# Nanobody changes against an SCP2 domain protein, step by step

Target, the SCP2 sterol-binding domain-containing protein from the Asgard group: MGTKEQVISALQKWAKKIEDPEVSDRFEDWSKTVQFTMKDLTAHFKFIIENQKARIEEGLDEAPSMSVITTSDIIIGITEGAIDPMEAFMNGDLEAKGNLPDLTKLEVLMDVDDED

Starting nanobody (VHH), numbered sequentially along the chain: EVQLQASGGGLVQAGGSLRLSCAASGRTDNILLMAWFRQAPGKEREFVTAISLEGGKTSYTDSVKGRFTISRDNAKNTVYLEMNSLKPEDTAVYYCATLLLPSGGDYFVLENYFYWGQGTQVTVSS

Computed backbone of the complex, before any changes:
Amino acid sequence: MGTKEQVISALQKWAKKIEDPEVSDRFEDWSKTVQFTMKDLTAHFKFIIENQKARIEEGLDEAPSMSVITTSDIIIGITEGAIDPMEAFMNGDLEAKGNLPDLTKLEVLMDVDDED
Amino acid sequence: EVQLQASGGGLVQAGGSLRLSCAASGRTDNILLMAWFRQAPGKEREFVTAISLEGGKTSYTDSVKGRFTISRDNAKNTVYLEMNSLKPEDTAVYYCATLLLPSGGDYFVLENYFYWGQGTQVTVSS
């Protein structure tokens, strides 16, 4: 079981990834809020994307564009490359809700090519 | 709305190989991914591998990495599972599945749009 600090650190890695030149063009003119819910921590985090930049705020959004419901260990494992996000989703360890174009953007962030 | 036809199962000795195929037909224009699951007798169905439509990204469960390979043909509606170095523990009914989403929708719950084919039996003798 991870901590809120570890979850925030993991989400901040994704926020930084949006600013990467290889990634940032995928988020041009795209401003959305992703609600992350960590069931094991009973905690909510808003991942706020505004035109190629992102920030994290702890709290619950009433009407997020997208929702991801999972546990702290899953999110930490995905950001560290230890857990495959597609496998976690297919096994029900990670739930996602939203429209299709928006959810494909999350796939870009969760890609496990961060070893470099 | 979508039909999945899985084939290629059979009986093989340990260390052997099999190739499974899964062809999608009908409403195929909004396929997000295609996947293989398996279910051994008395066990829960488990994820084996998947390939996404966009970019061809692949995912494998740990027990099959390096032995199984998922691929797509150029038509994008058929996937293959190359199974090498087969073990008795790979014995299962293998199911093809797809995530097919309606076009034009603004909001949906992804887990409601999984579609499953009939299984094909793979038996690996020791």

SCP2 domains are best known for binding lipids. The surface used here is mostly helical, with M86, E87, F89, M90 and N91 in one stretch and L100, L103, T104 and E107 in another. Beside them lie the strand residues M66, S67, L94, E95, A96 and K97, and loop residues including D84, G98, N99 and D111. So the site mixes greasy side chains with a good deal of negative charge.

Everything said here about structure and binding was computed by a model; none of it was measured in a lab. Each step was compared with the reference, meaning the best design up to that point.

## Step 1: L32F and L110V

Both positions are in binder loops: L32 in CDR1, where it packed on target L100, and L110 in CDR3, where it sat against target F89 and L103. One change added an aromatic ring, the other trimmed a side chain.

The pair was predicted to weaken binding by a large margin, so the reference stayed as it was. The model could not settle either new residue in a reliable position, so there are no new contacts to compare. A poor fit in size is possible, but the two changes were not separated.

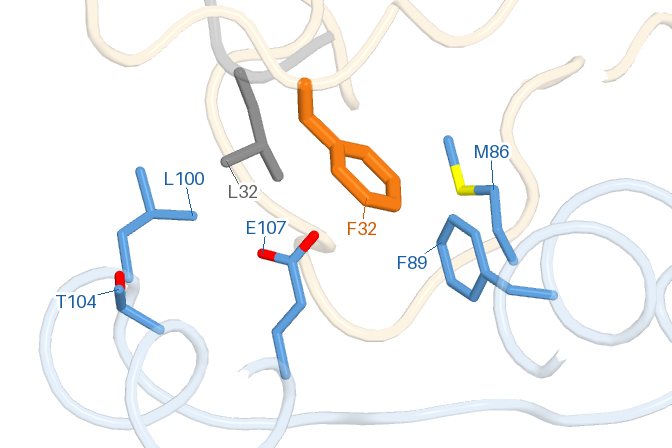
Close-up of L32F, with the old side chain in gray, the new one in orange and target residues M86, F89, L100, T104 and E107 in blue. Each close-up shows one of several predicted models, with close polar atoms joined by dashes; the description keeps to bonds found in a majority of the models.

## Step 2: L110I

Here L110 was changed alone, to a residue of the same size and greasiness but a different shape. The leucine touched target F89 and L103.

Predicted affinity was essentially unchanged, and the reference was kept. I110 still packed on F89 but no longer on L103. The likely reason for the small effect is that a nonpolar side chain of equal size still covered F89.

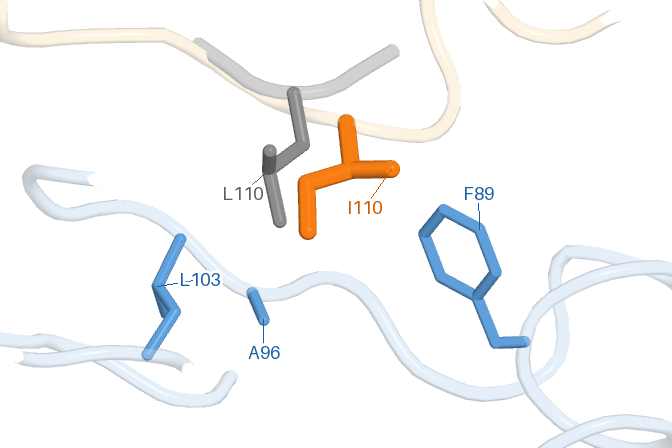
Close-up of L110I with target residues F89, A96 and L103.

## Step 3: A50F and L110F

A50, in CDR2, made only slight contact with target M86. L110 again started from its packing on F89 and L103. Both became phenylalanine.

By the model, this version was less likely to bind, and the reference did not move. Neither phenylalanine could be placed with confidence. Added bulk at one or both positions may be to blame, though the pair cannot say which.

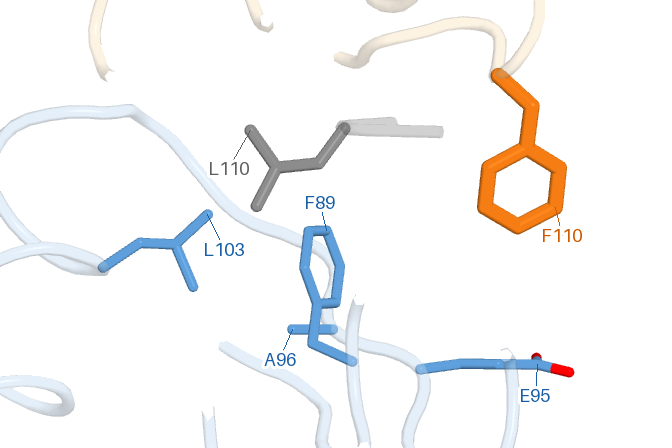
Close-up of L110F laid onto the earlier design's pose, with target residues F89, E95, A96 and L103.

## Step 4: F108P and V109L

These neighbors sit in CDR3. F108 packed on target G98, N99 and L100 and shared a backbone-to-backbone hydrogen bond with G98. V109 packed on target K97.

The double change was predicted to strengthen binding, and it became the new reference. The contacts don't explain why: P108 only grazed A96 and K97, L109 kept the K97 packing, and contacts from L101 to L100 and from Y107 to G98 disappeared. Credit belongs to the pair.

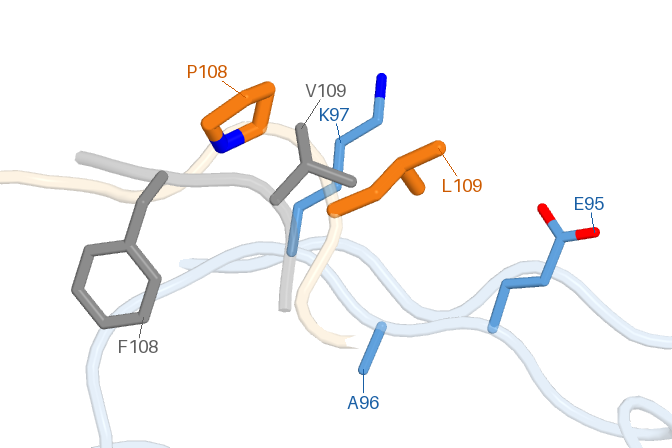
Close-up of F108P and V109L, the old binder laid onto the new pose, with target residues E95, A96 and K97.

## Step 5: S59Y

S59 is in CDR2, where it hydrogen-bonded to target D84 and packed on M86. Tyrosine is far larger but also has a hydroxyl.

The result was a predicted loss, and the reference from step 4 stayed. Y59 packed on D84, M86 and M90 without the hydrogen bond, and the whole pose shifted. K57 gained a salt bridge with D84, A50 reached M90 and L101 reached L100, while F37 lost M90, and F47 and T61 lost their contacts with E87. The ring was probably too big for a spot that suited a small polar residue.

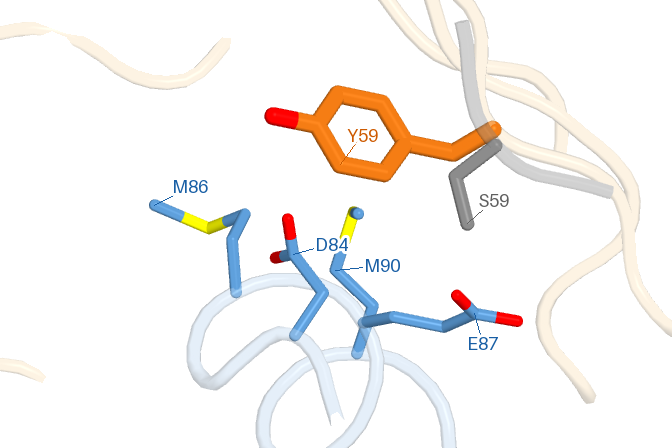
Close-up of S59Y, the old binder laid onto the new pose, with target residues D84, M86, E87 and M90.

## Step 6: K57R

K57, also in CDR2, made a salt bridge with target D111 in the starting design, but in the current reference it only brushed M86. The change kept the positive charge and swapped lysine for arginine.

Predicted affinity increased, and R57 was carried forward in the new reference. The arginine formed a salt bridge with D111. Elsewhere, L101 packed on L100 and Y107 on P64 and S65. Opposite charges meeting at D111 is the likely reason.

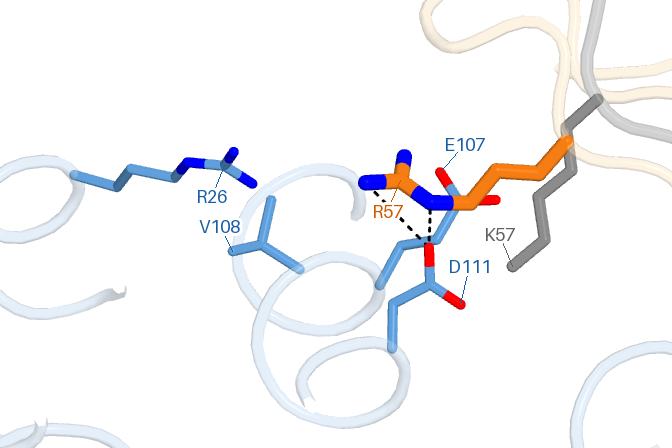
Close-up of K57R with target residues R26, E107, V108 and D111.

## Step 7: L110K

In the new reference, L110 packed on target F89, A96, K97 and L103, and shared a backbone-to-backbone hydrogen bond with A96. The change put a positive charge there.

It was predicted to weaken binding severely, so the reference held. K110 had no lasting contact with the target, and the pose shifted. A50 lost M86, S52 lost its hydrogen bond to E107, and Y107 lost P64. A charged side chain is likely a poor replacement for leucine among largely nonpolar neighbors.

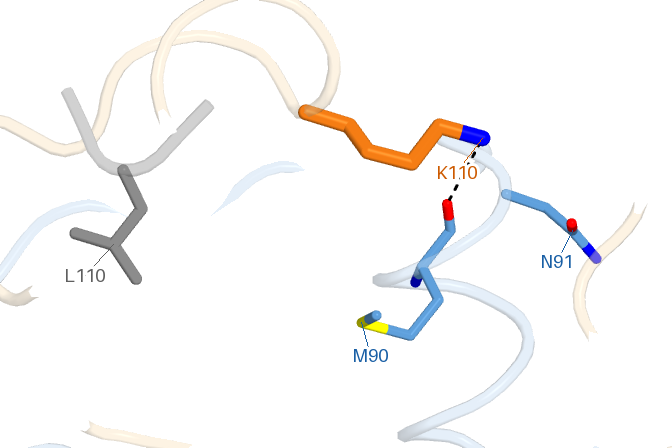
Close-up of L110K, the old binder laid onto the new pose, with target residues M90 and N91.

## Step 8: L101F and P108N

L101 packed on target L100. P108 now packed on G98 and paired with it through a backbone-to-backbone hydrogen bond. Both are in CDR3.

Together, the changes brought a large predicted loss, and neither was kept. F101 did well on paper, touching L100 and P101. N108, however, only skimmed K97, the G98 contacts were gone, and Y107 let go of P64, S65 and M66. Losing the contacts around G98 may have mattered most, but the pair leaves that open.

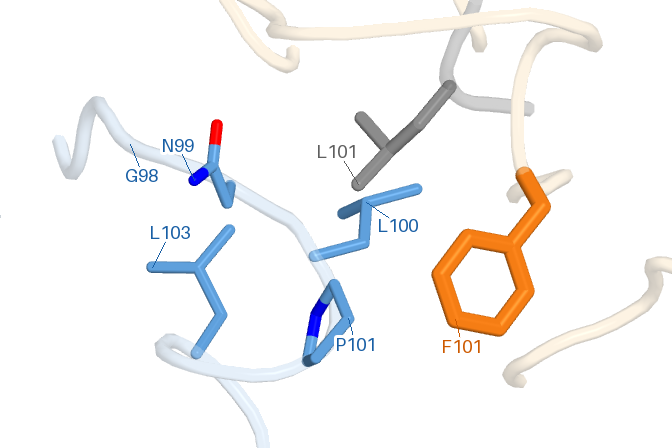
Close-up of L101F with target residues G98, N99, L100, P101 and L103.

## Step 9: A35L

A35, at the end of CDR1, made only light contact with target M90. Leucine is also nonpolar, but larger.

The model made this variant much less likely to bind, and A35 remained. No dependable placement of L35 emerged. Since both residues are nonpolar, extra size is the likelier problem.

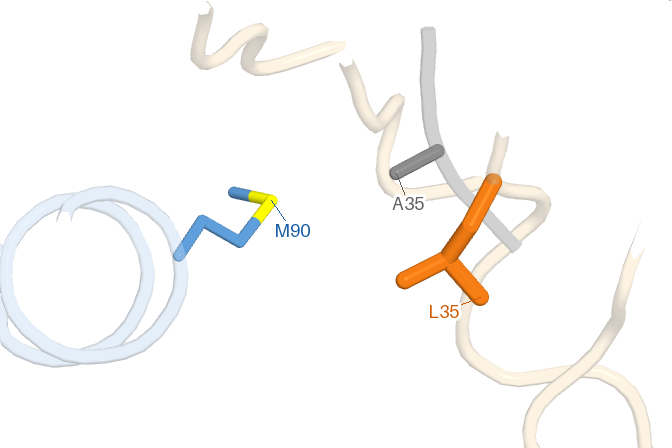
Close-up of A35L with target residue M90.

## Step 10: F114Q

F114, late in CDR3, packed on target F89 and M90. The change traded its aromatic ring for a polar amide.

Predicted affinity decreased sharply, and the reference was unchanged. The model gave no trustworthy position for Q114. The probable cause is the loss of a large greasy surface facing two greasy target residues.

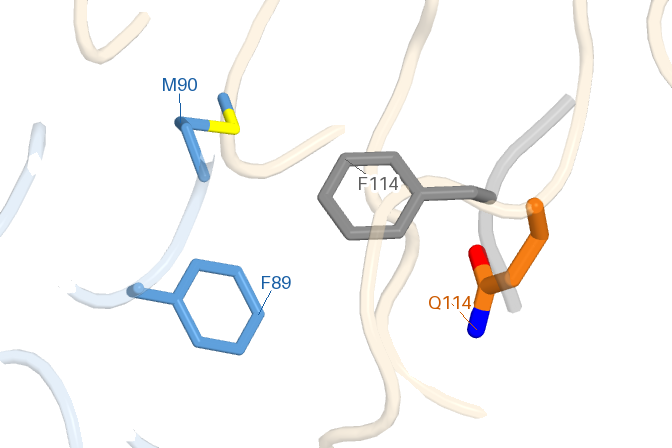
Close-up of F114Q laid onto the earlier design's pose, with target residues F89 and M90.

## Step 11: R57F and L101M

R57 held its salt bridge with target D111, and L101 packed on L100. One change removed a charge; the other swapped one flexible nonpolar side chain for another.

This pair was predicted to weaken binding, and both original residues stayed. F57 packed on E107 and D111, while M101 moved to N99. Y107 lost its hydrogen bond to S67, and P108 its packing on G98. Phenylalanine cannot answer the acidic charge at D111, which may explain part of the loss.

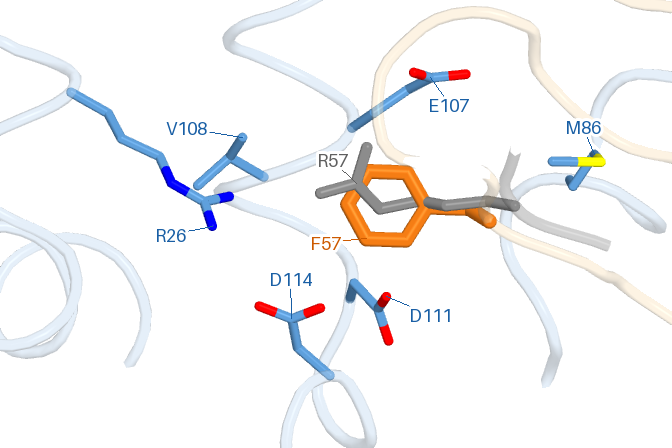
Close-up of R57F with target residues R26, M86, E107, V108, D111 and D114.

## Step 12: S52Y

S52, in CDR2, hydrogen-bonded to target E107. Tyrosine kept a hydroxyl but added a large ring.

A large predicted loss followed, so S52 was retained. Y52 had no pose the model could stand behind. Size is the likely culprit, since the ability to hydrogen-bond was still there.

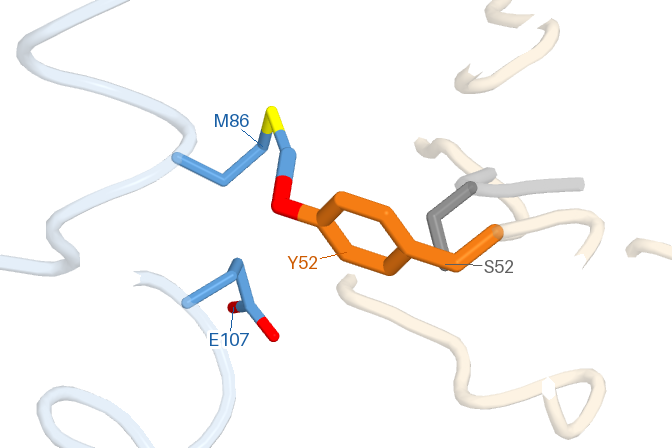
Close-up of S52Y with target residues M86 and E107.

## Step 13: L109Y

L109 had been packing on target K97 since step 4. This change tested a larger, aromatic side chain.

Binding was predicted to be weaker, and L109 stayed in the reference. Y109 found no steady partner. Y107 gained a backbone-to-backbone hydrogen bond with G98 and packing on N99, but lost P64, S65 and M66. Those gains apparently did not make up for the lost packing.

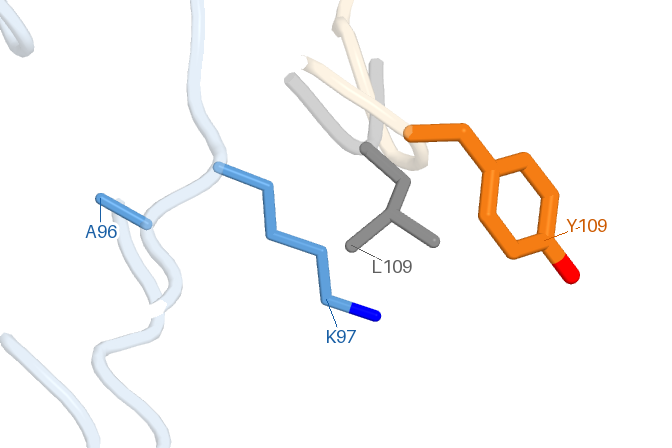
Close-up of L109Y with target residues A96 and K97.

## Step 14: N30Q and L110Q

N30, in CDR1, lightly touched target L100. L110 had its packing on F89, A96, K97 and L103, plus the backbone pairing with A96. Both became glutamine.

The model again favored the reference, by a plain margin. Q110's side chain hydrogen-bonded to the backbone of F89 and still packed on F89, but its other contacts vanished. Q30 made no steady contact, L32 lost L100, and Y107 lost P64 and S65. One new polar contact probably could not replace leucine's wider nonpolar packing.

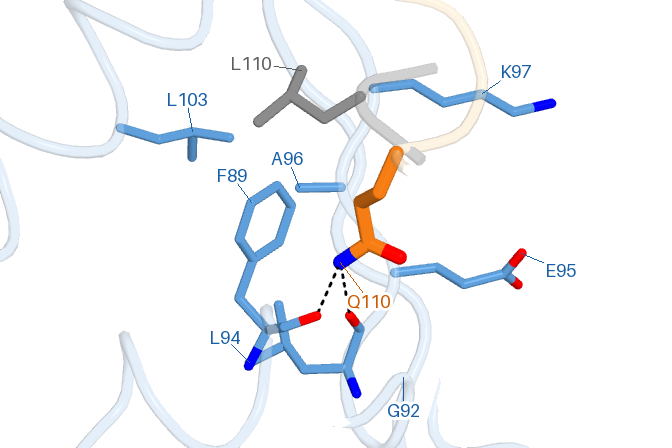
Close-up of L110Q with target residues F89, G92, L94, E95, A96, K97 and L103.

## Step 15: P108L

This time P108 changed alone. It packed on target G98 and shared the backbone-to-backbone hydrogen bond there.

Leucine was predicted to weaken binding greatly, and proline stayed. L108 could not be placed reliably. Both residues are nonpolar, so polarity does not account for the drop, and the contacts offer no clear answer.

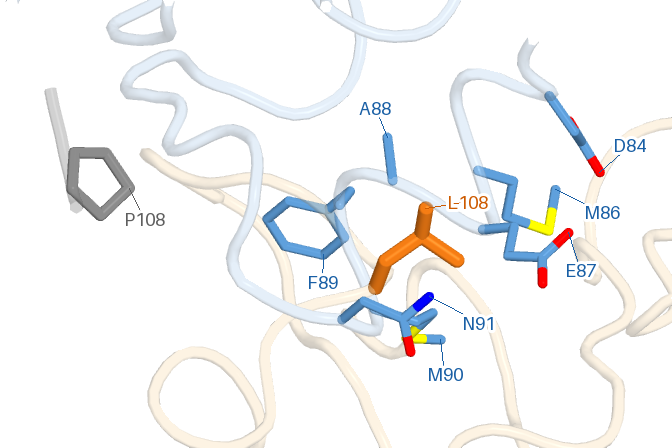
Close-up of P108L laid onto the earlier design's pose, with target residues D84, M86, E87, A88, F89, M90 and N91.

## Step 16: S59L and P108W

S59 hydrogen-bonded to target D84 and packed on M86; P108 had its G98 contacts. Both changes brought in larger side chains.

The combination was much less likely to bind, by the model, and was dropped. L59 packed on M86 and E87 but could not hydrogen-bond to D84 through its side chain. W108 packed on N99 and L100 instead of G98. Y107 gained N99, while A50 lost M86, S52 lost E107 and R57 lost D111. Extra bulk may have disturbed the interface, but the source can't be assigned.

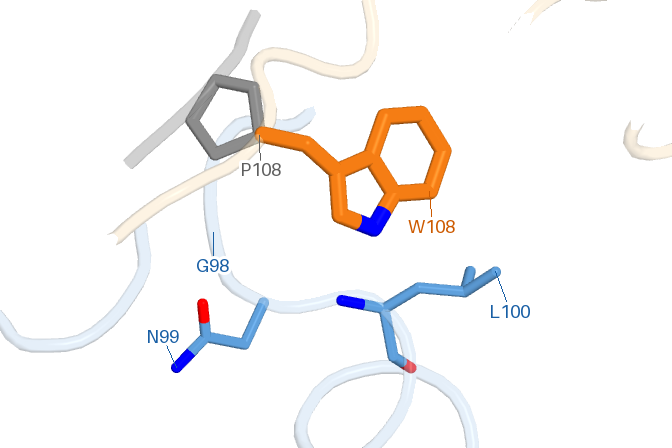
Close-up of P108W with target residues G98, N99 and L100.

## Step 17: G55S and E111R

G55, in CDR2, had no steady contact. E111, in CDR3, packed on target E95 despite sharing its negative charge. The changes added a small hydroxyl at one position and reversed the charge at the other.

The pair earned a predicted gain and became the new reference. S55 hydrogen-bonded to E107. R111 formed a salt bridge with E95, packed on E95 and F89, and hydrogen-bonded through its side chain to the backbone of F89. Replacing a like-charge clash with an attraction is a likely contributor, though S55 may have helped too.

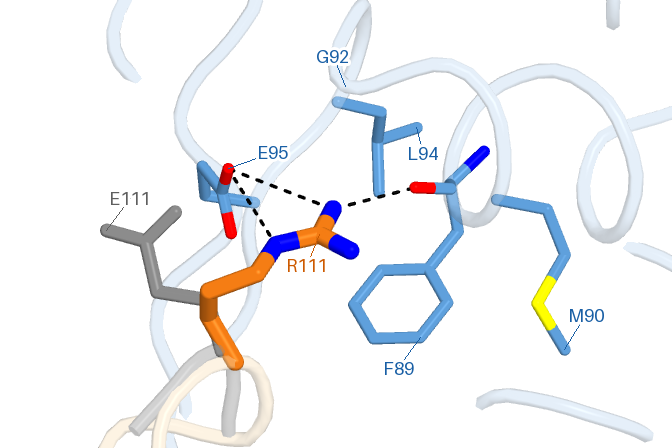
Close-up of E111R with target residues F89, M90, G92, L94 and E95.

## Step 18: Y107F and L110K

Y107 packed on target S65, M66, K97 and G98, and its side chain hydrogen-bonded to the backbone of S67. L110 packed on F89, A96 and L103 and paired with A96 through the backbone.

The predicted loss was large, and the reference from step 17 stood. F107 kept only a backbone-to-backbone hydrogen bond with G98, and K110 packed on E95. L109 moved onto F89 and A96, leaving K97; P108 lost its G98 hydrogen bond, and R111 lost its hydrogen bond to F89. L110K had already done badly alone, so the share due to Y107F is unknown.

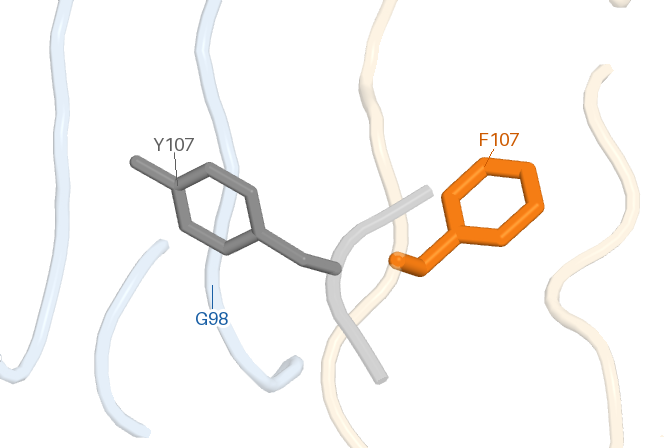
Close-up of Y107F, the old binder laid onto the new pose, with target residue G98.

## The final design

The best design overall was the step 17 reference, with G55S, K57R, F108P, V109L and E111R. It was predicted to bind far better than the starting nanobody, with moderate confidence in its interface.

Final nanobody: EVQLQASGGGLVQAGGSLRLSCAASGRTDNILLMAWFRQAPGKEREFVTAISLESGRTSYTDSVKGRFTISRDNAKNTVYLEMNSLKPEDTAVYYCATLLLPSGGDYPLLRNYFYWGQGTQVTVSS

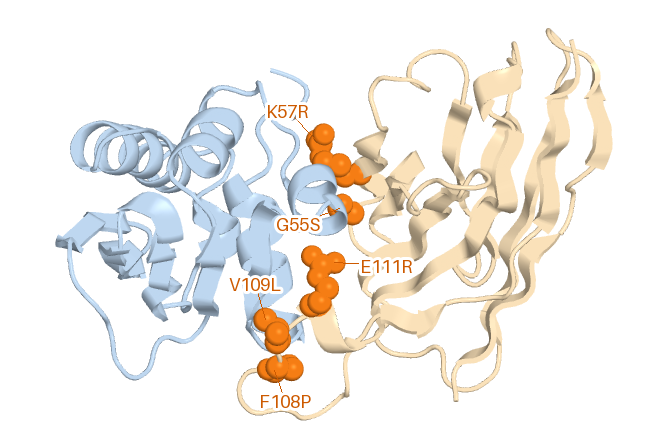
The whole final complex, with the target in pale blue, the binder in pale orange and the side chains that differ from the start shown as orange spheres.

## What this target wants from a binder

The predictions favor a greasy center with charge-matched edges. At 110, facing F89, A96 and L103, a leucine or isoleucine is the safe choice. Lysine failed there alone, while valine, phenylalanine and glutamine appeared only in losing pairs. F114 should stay large and nonpolar against F89 and M90; glutamine cost a lot.

Around the edges, the target's acids call for positive or small polar partners. Arginine at 57 suits D111, and arginine at 111 probably suits E95, although it arrived together with S55. Serines at 52 and 59 match E107 and D84, and tyrosine was worse at either position.

Proline at 108 beside G98 is favored: leucine lost alone, and asparagine and tryptophan lost in pairs. Leucine at 109 is preferred over tyrosine for packing on K97. Keep A35 small. Y107 makes many contacts and is worth keeping, but its own value was never isolated, and neither was that of L101.

What to avoid, then, is a charge at 110, extra bulk at 35, 52 or 59, and negative charge facing the target's acidic residues.